# Mutational analysis of a minibinder against Henriciella FliJ

The target was the flagellar protein FliJ from Henriciella.

Target sequence: MKKKTAAALKKLVGLKRQRAEQDMAAAQMALERAQTDLTAMRAALQAPTEVMDFASISLAERNGSSRRLVEQLRKQEALVAERRTSLAEATDRLRLAFGSQQVLEKSLRQGS

Starting minibinder: SVFELLEAAMSSPNPDVRATGSSLFERASDAAWGVIRAAASGADDDVLEYYEDPFERTMESIEESLKRLLASQ

The predicted pose of the binder on its target:
């Protein structure tokens, strides 16, 4: 292998790994934020109903508010699932980038 | 160098420039993989040159594309 090519491959593989590390870190942060929000939404849904009994709130208003809250919860659950998929994809790209770096290092070291 | 241009494009505040830079980076990675696999399998000089020559042409093409991309922002 030409020295110029080996130097270029080292830089390219290193950049690919660095970018994959950054993407995985961003995906992890996005998942953690979405999970934190979901936990807060679930806690709000479990709030005691005794406070609601003190107000003359129409059944239609309570049903509309509860339906809206459940719809928001389902959207947030879908977002968490999407963030898990994105993190899995970013993790796979990092694994492949690290594997490529190891294969290159081995081939340059052995030369045989 | 092409690597400085790649980093500039992929870090650009313009999302269209970042997307193009990322696409060019994937082309470079695909061409590089052919050379890496050939070297790892102990290929002789003729087989290595078969992969090295297209890789060099690809990197030259990517460099020219990046120069135009960054000049037009």
């Amino acid at each position: 292998m030409k020295k110029k090519t080996a130097a270029a491959l080292k830089k390219l593989v290193g950049l690919k790994r660095q970018r994959a590390e950054q993407d995985m870190a961003a995906a992890q942060m996005a998942l953690e934020r979405a999970q934190t929000d979901l936990t807060a939404m679930r806690a709000a849904l479990q709030a005691p109903t005794e406070v609601m009994d003190f107000a003359s709130i129409s059944l239609a208003e309570r049903n509309g508010s509860s339906r809206r809250l459940v719809e928001q919860l389902r959207k947030q659950e879908a977002l968490v699932a999407e963030r898990r998929t994105s993190l899995a994809e970013a993790t796979d790209r990092l694994r492949l980038a690290f594997g490529s770096q190891q294969v290159l290092e081995k081939s340059l070291r052995q030369g045989s | 160098s092409v690597f400085e241009l790649l980093e500039a494009a992929m870090s650009s505040p313009n999302p269209d420039v970042r997307a193009t830079g990322s696409s060019l980076f994937e082309r470079a990675s695909d061409a590089a993989w052919g050379v890496i696999r050939a070297a790892a399998s102990g290929a002789d000089d003729d087989v290595l040159e078969y992969y090295e020559d297209p890789f060099e042409r690809t990197m030259e093409s990517i460099e020219e594309s990046l120069k135009r991309l960054l000049a037009s922002q």

All structures and effects on binding described here were computed, and none was measured.

## 1. Positions 22, 29 and 55

The first mutant combined S22→R, S29→E and F55→M and was expected to bind about as well as the starting sequence, which remained the working design. In binder helix 2, S22 had hydrogen-bonded to target R19, whereas arginine placed a like charge beside it. E29 formed a salt bridge with target K16, which serine had only grazed. In helix 3, F55 had covered target T5, A8, L9 and L12, and methionine retained only L9. Nearby, binder E52 gained a hydrogen bond to target T5, and binder E56 switched its salt bridge from target K2 to K4. Gains and losses may have cancelled.

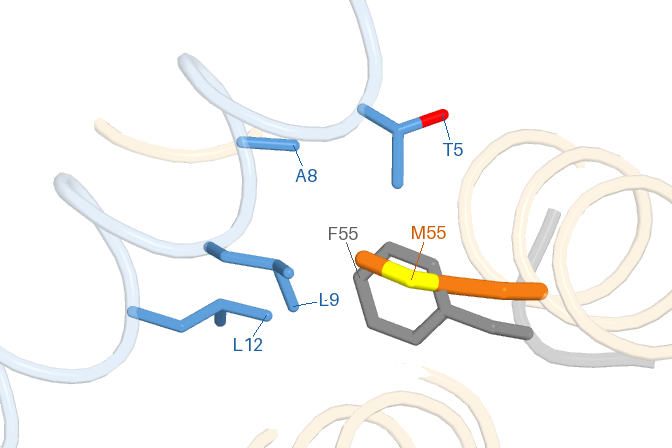
F55→M beside target T5, A8, L9 and L12, with the old side chain in gray, the new one in orange and target residues in blue. Throughout, dashed lines are the polar contacts of just the one model drawn; the discussion ignores those that don't recur across predictions.

## 2. Positions 10, 22 and 53

Together, M10→W, S22→R and D53→F were computed to be neutral and were not kept. M10, in helix 1, had lain against target L15 and R19, but tryptophan touched only R19, while binder F3 picked up L15. R22 again faced the positive charge of target R19. In helix 3, F53 gave up the aspartate's salt bridge with target K2 and found no lasting partner. The contacts did not explain why these apparent costs were tolerated.

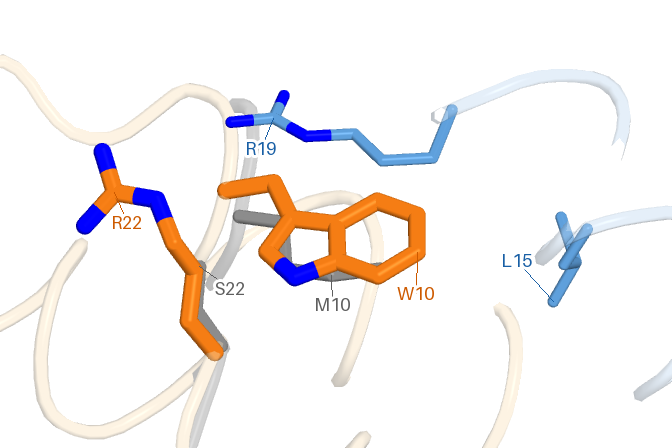
M10→W and S22→R with target L15 and R19.

## 3. Position 32

A32→V, in helix 2, was computed to be unfavorable and was discarded. Alanine had made only marginal contact with target L9. Valine reached both L9 and L12 of the target, but binder M10 lost its contact with target L15. A β-branched side chain is bulky close to the backbone and less suited to a helix than alanine, so it may have disturbed the fit despite adding hydrophobic contact.

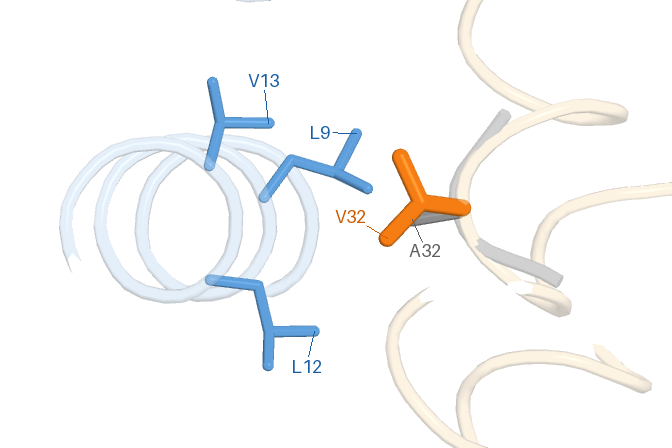
A32→V with target L9, L12 and V13.

## 4. Positions 32, 40 and 52

The mutant carrying A32→I, A40→M and E52→F was expected to be a much weaker binder and was dropped. Its placement on the target was too uncertain for new contacts to be assigned. Both helix 2 alanines had been close to the target, A32 near L9 and A40 near V103 and S107, so larger residues may have crowded the interface. In helix 3, E52 had rested against target M1 and T5 and hydrogen-bonded to the backbone of target K2, a bond that a phenyl ring cannot make. No single mutation could be blamed, although the result was consistent with limited room at position 32.

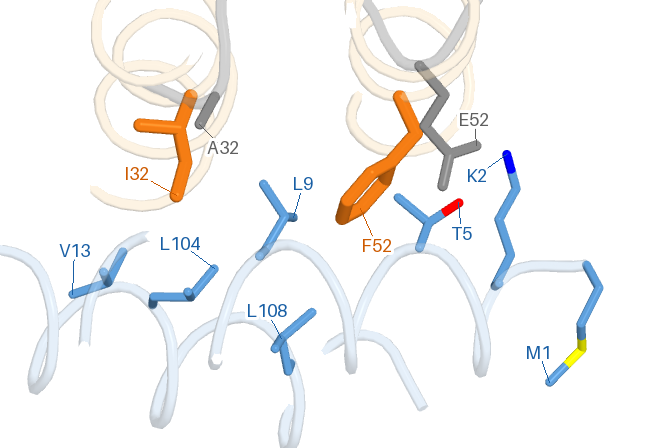
E52→F and A32→I with target M1, K2, T5, L9, V13, L104 and L108.

## 5. Position 26

With E26→Q, predicted binding was essentially unchanged, and the working design was retained. Removing this helix 2 charge abolished the salt bridge with target K16, and binder S22 also lost its hydrogen bond to target R19. Neither interaction appeared essential, perhaps because water competes well for exposed polar groups.

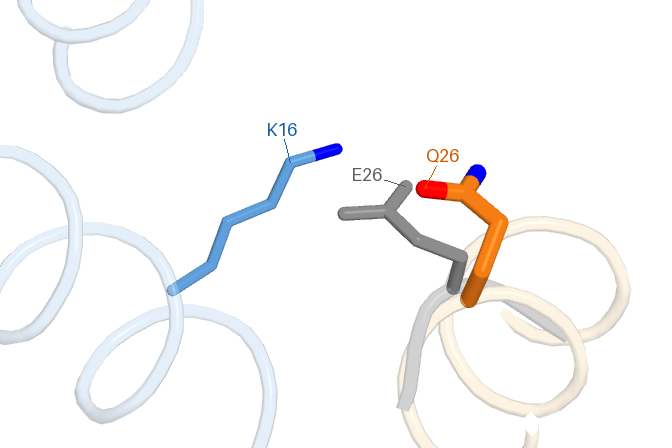
E26→Q with target K16.

## 6. Position 22

S22→Q was also computed to be neutral and was not adopted. The longer amide side chain hydrogen-bonded to target R19, as serine had, while binder M10 lost contact with target L15. Exchanging one uncharged polar partner for another evidently offered little.

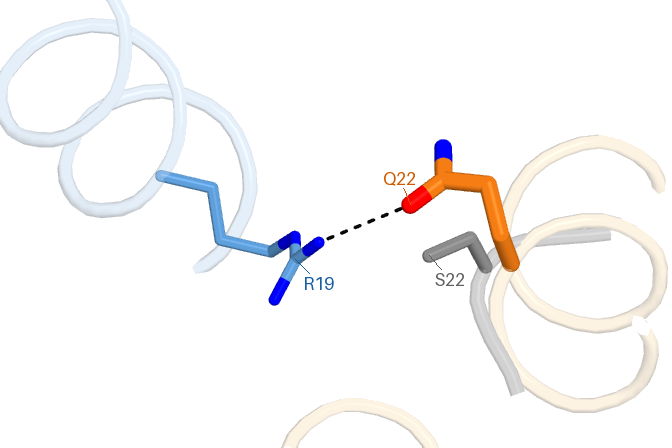
S22→Q with target R19.

## 7. Positions 25, 28 and 39

A weaker binder was expected from F25→H, A28→G and A39→V, all in helix 2, and the set was rejected. F25 had spanned target L12, L15 and K16. Histidine kept the latter two but met L12 through a hydrogen bond to its backbone. Glycine lacked the methyl group with which A28 had touched the same leucine. V39 made fuller contact with target M1 and S107 than alanine had, while binder I36 lost target V103. Poorer hydrophobic cover of target L12 and glycine's low helix propensity were plausible causes, but the mutations were not tested separately.

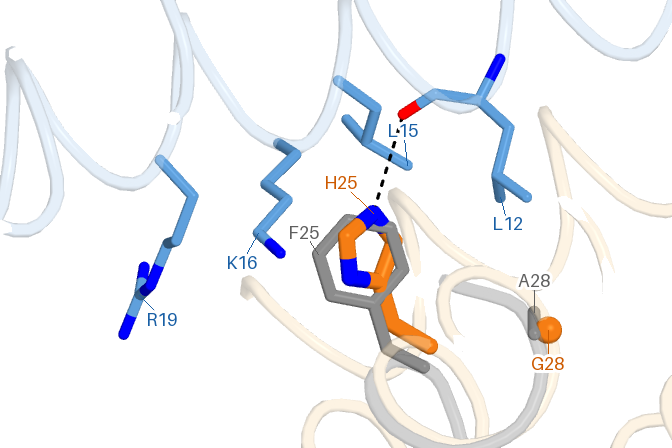
F25→H and A28→G with target L12, L15, K16 and R19.

## 8. Position 55

F55→L was computed to be favorable, and this mutant became the working design. Leucine touched only target L9, where phenylalanine had also reached T5, A8 and L12. Binder E52 gained a hydrogen bond to target T5, and binder E56 a salt bridge with target K4. The smaller residue may have let helix 3 settle better against the start of the target. Methionine had produced similar changes in mutant 1 without a net gain, though its accompanying mutations could have masked one.

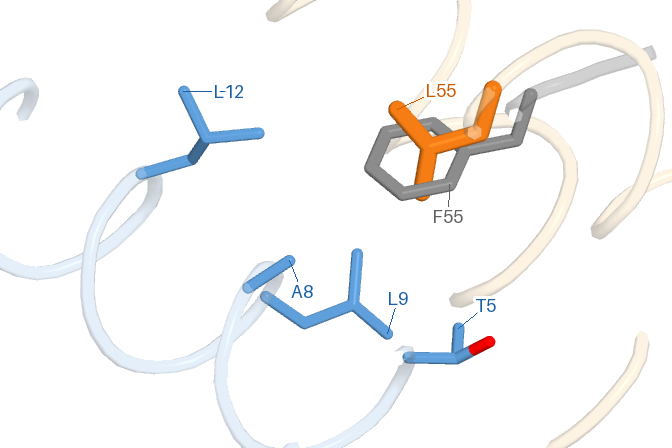
F55→L with target T5, A8, L9 and L12.

## 9. Positions 11, 29 and 36

Adding S11→D, S29→D and I36→M gave a mutant expected to be a stronger binder, and all three were carried forward with L55. The aspartates supplied salt bridges where the serines had made little or no contact: D11 in helix 1 paired with target R19, and D29 in helix 2 with target K16. Also in helix 2, I36 had touched target L9 and V103. The longer, more flexible methionine kept L9, reached V13 and L104, and hydrogen-bonded through its backbone to target S107.

Binder W33 took up target V103, A39 met target S107, and E7 hydrogen-bonded to target Q18. Binder S22 and F25 lost target R19, and L55 lost target L9. Both charge pairing and a better hydrophobic fit could have contributed, but their shares were unresolved.

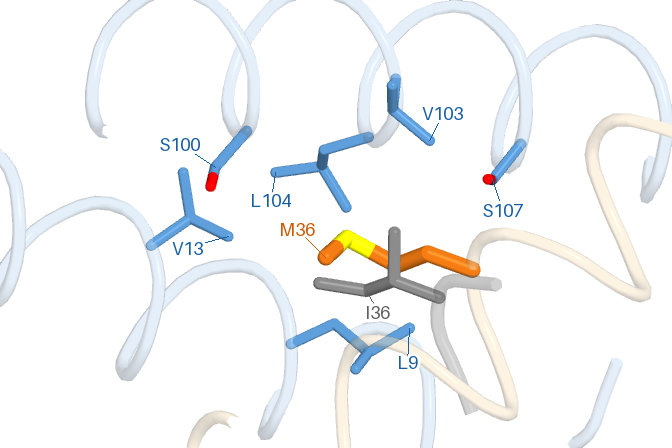
I36→M with target L9, V13, S100, V103, L104 and S107.

## 10. Positions 7, 25 and 36

The combination of E7→L, F25→L and M36→I was computed to be unfavorable and was set aside. L7, in helix 1, stayed against target L15 but could not hydrogen-bond to target Q18. L25 kept target L15 and K16 but no longer reached L12. Isoleucine at position 36 returned to target L9 and V103, giving up V13, L104 and S107. The salt bridge with target K16 passed from binder D29 to E26, and binder A39 and A40 lost target S107 and K106, respectively. As in mutant 7, replacing F25 accompanied a predicted loss, but its role was again not isolated.

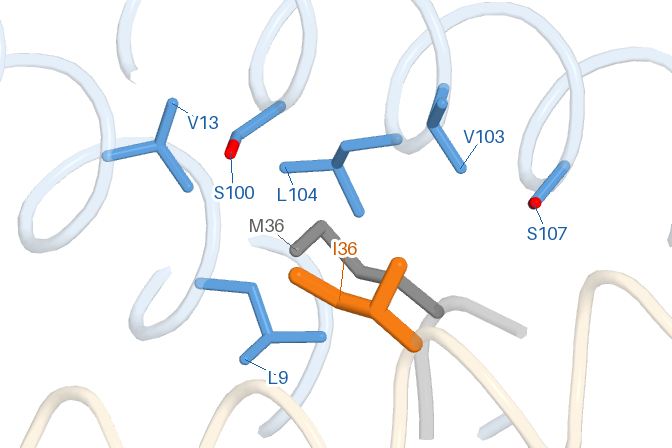
M36→I with target L9, V13, S100, V103, L104 and S107.

## 11. Position 10

The M10→L mutant was expected to bind much like the working design and did not replace it. Leucine lost target L15 but stayed against target R19 and formed a backbone hydrogen bond with it. Binder E7 lost its bond to target Q18. This helix 1 position appeared to accept more than one hydrophobic shape.

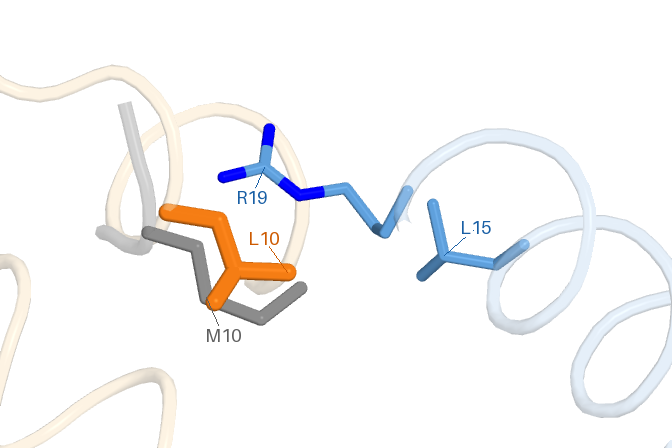
M10→L with target L15 and R19.

## 12. Position 62

I62→V, in helix 3, had no appreciable computed effect and was not retained. Neither residue engaged the target consistently. Small shifts occurred elsewhere: binder L6 gained target L15, while binder E7 and V35 lost target Q18 and L9, respectively.

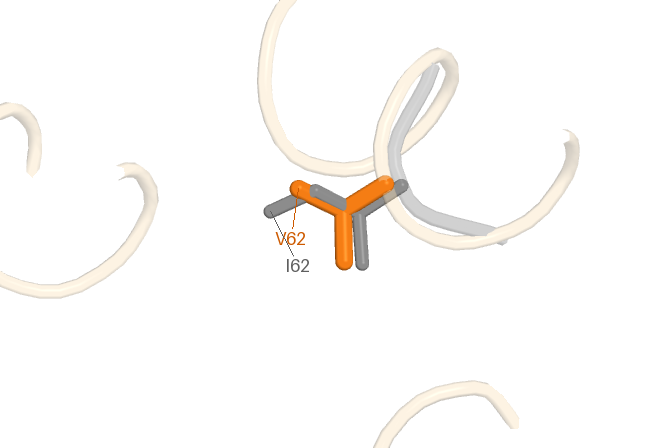
I62→V, with no target residue near enough to be drawn.

## 13. Position 46

Computed binding was likewise indifferent to D46→E, and aspartate was kept. The mutation lengthened a helix 3 side chain without altering its charge, and neither version made lasting contact with the target.

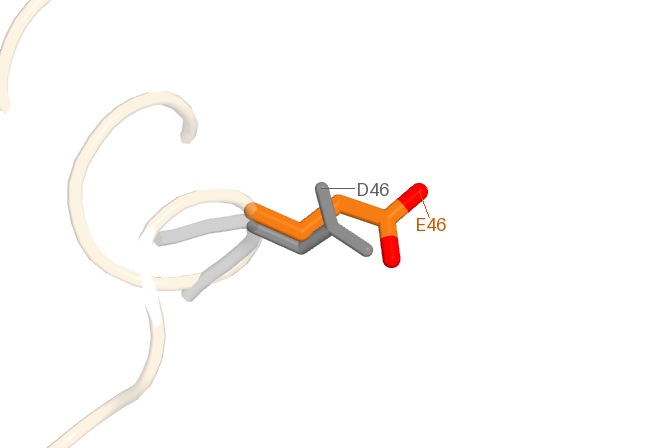
D46→E, shown without target residues because none lies close by.

## 14. Position 6

L6→F was computed to be neutral, leaving the working design as it was. In helix 1, the ring lay against target L15, which leucine had only brushed, while binder E7 lost its bond to target Q18. Extra cover may have added little because binder E7, M10 and F25 already surrounded L15.

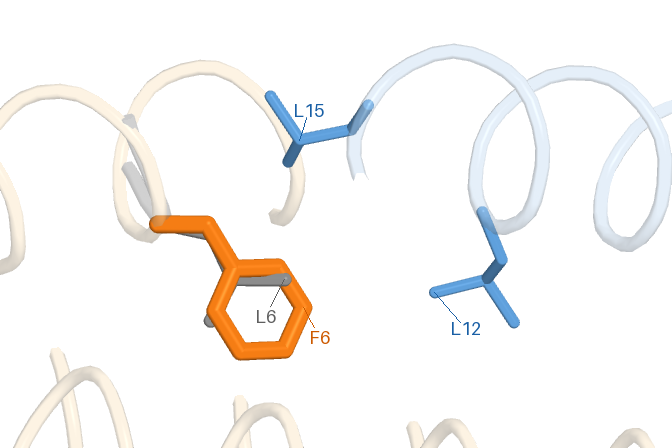
L6→F with target L12 and L15.

## 15. Position 56

The charge reversal E56→K was expected to give neither a stronger nor a weaker binder and was not kept. Lysine lost the glutamate's salt bridge with target K4 and found no other stable partner, and binder E7 again lost target Q18. The salt bridge therefore seemed dispensable here, making it a doubtful explanation for the predicted gain in mutant 8.

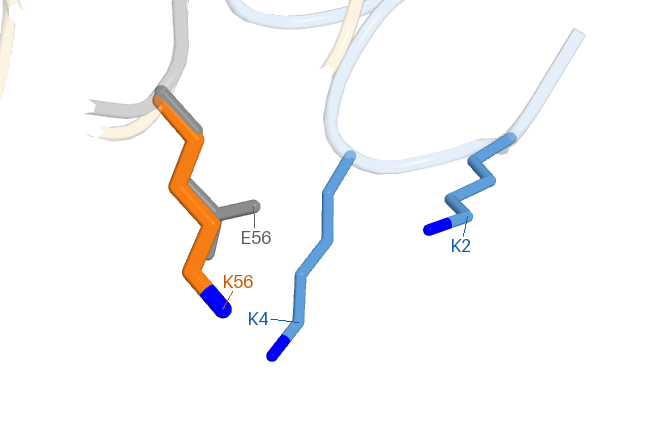
E56→K with target K2 and K4.

## 16. Positions 7, 41 and 56

E7→D, S41→R and E56→D were jointly computed to be neutral and were not adopted. D7 remained against target L15 and traded the hydrogen bond with target Q18 for a salt bridge with target R19. In helix 2, S41 had skimmed target Q110, and arginine made no persistent contact. The shorter D56 only just reached target K4 and lost that salt bridge. These polar exchanges may have balanced, or each may have mattered little.

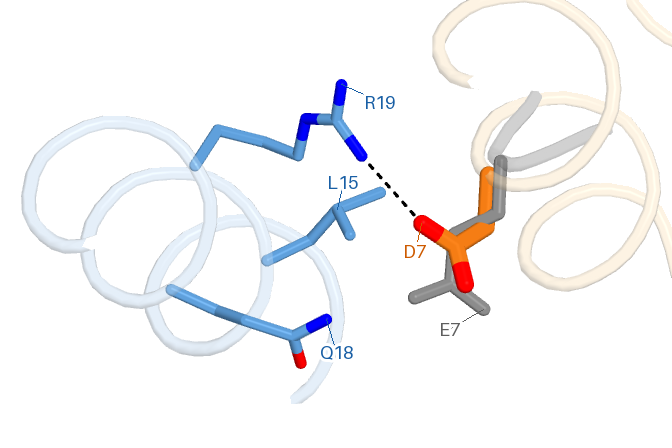
E7→D with target L15, Q18 and R19.

## 17. Position 33

For W33→H, in helix 2, little change in binding was expected, and tryptophan was retained. The indole had lain across target S100 and V103. The smaller, more polar histidine lost V103 but hydrogen-bonded to S100, which may have compensated. Binder E7 lost its bond to target Q18.

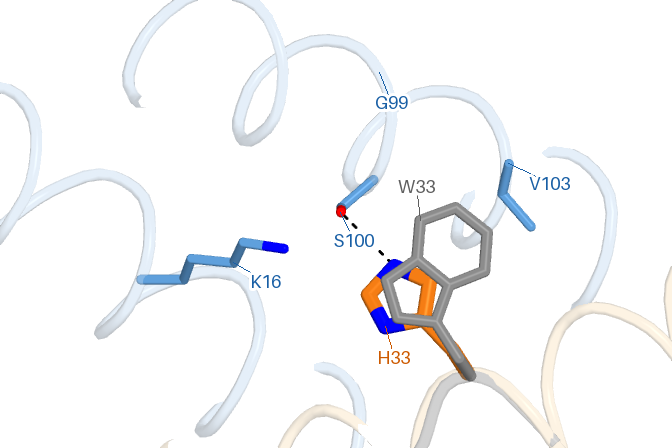
W33→H with target K16, G99, S100 and V103.

## Final design and interface requirements

The best design was mutant 9, carrying S11→D, S29→D, I36→M and F55→L. It was expected to be a much stronger binder than the starting sequence, and its interface was modelled with confidence.

Final sequence: SVFELLEAAMDSPNPDVRATGSSLFERADDAAWGVMRAAASGADDDVLEYYEDPLERTMESIEESLKRLLASQ

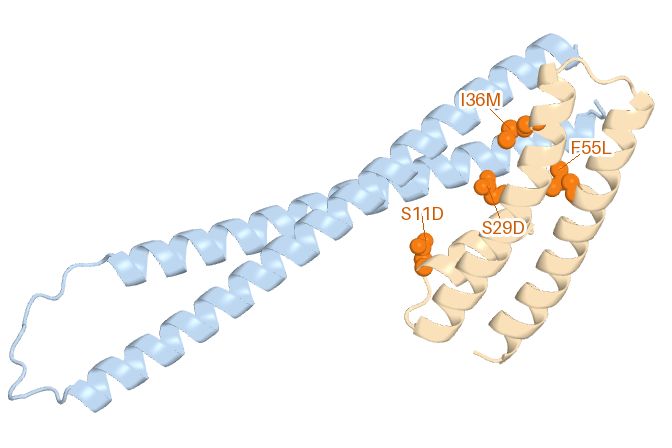
The final complex, with the target in pale blue, the binder in pale orange and side chains differing from the start as orange spheres.

The predictions favored hydrophobic cover of target L9, L12, V13 and L15, supplied by binder F3, M10, F25, A28, V35, M36 and M59, of which F3, V35 and M59 were never varied. They supported keeping phenylalanine at 25 and alanine at 28, and using methionine at 36 to span target L9, V13 and L104, although this evidence came from combined mutations. Single mutations favored leucine over phenylalanine at 55 and alanine over valine at 32, so more contact was not necessarily better.

Around this core, the favored design placed acidic residues opposite basic ones on the target: D11 at R19, D29 at K16, and E52 and D53 near K2. Binder positions 6, 10, 22, 26, 33, 46, 56 and 62 tolerated the substitutions tried. The predictions argued against β-branched bulk at 32 and, less directly, against uncovering target L12 or combining a larger residue at 40 with the loss of glutamate at 52.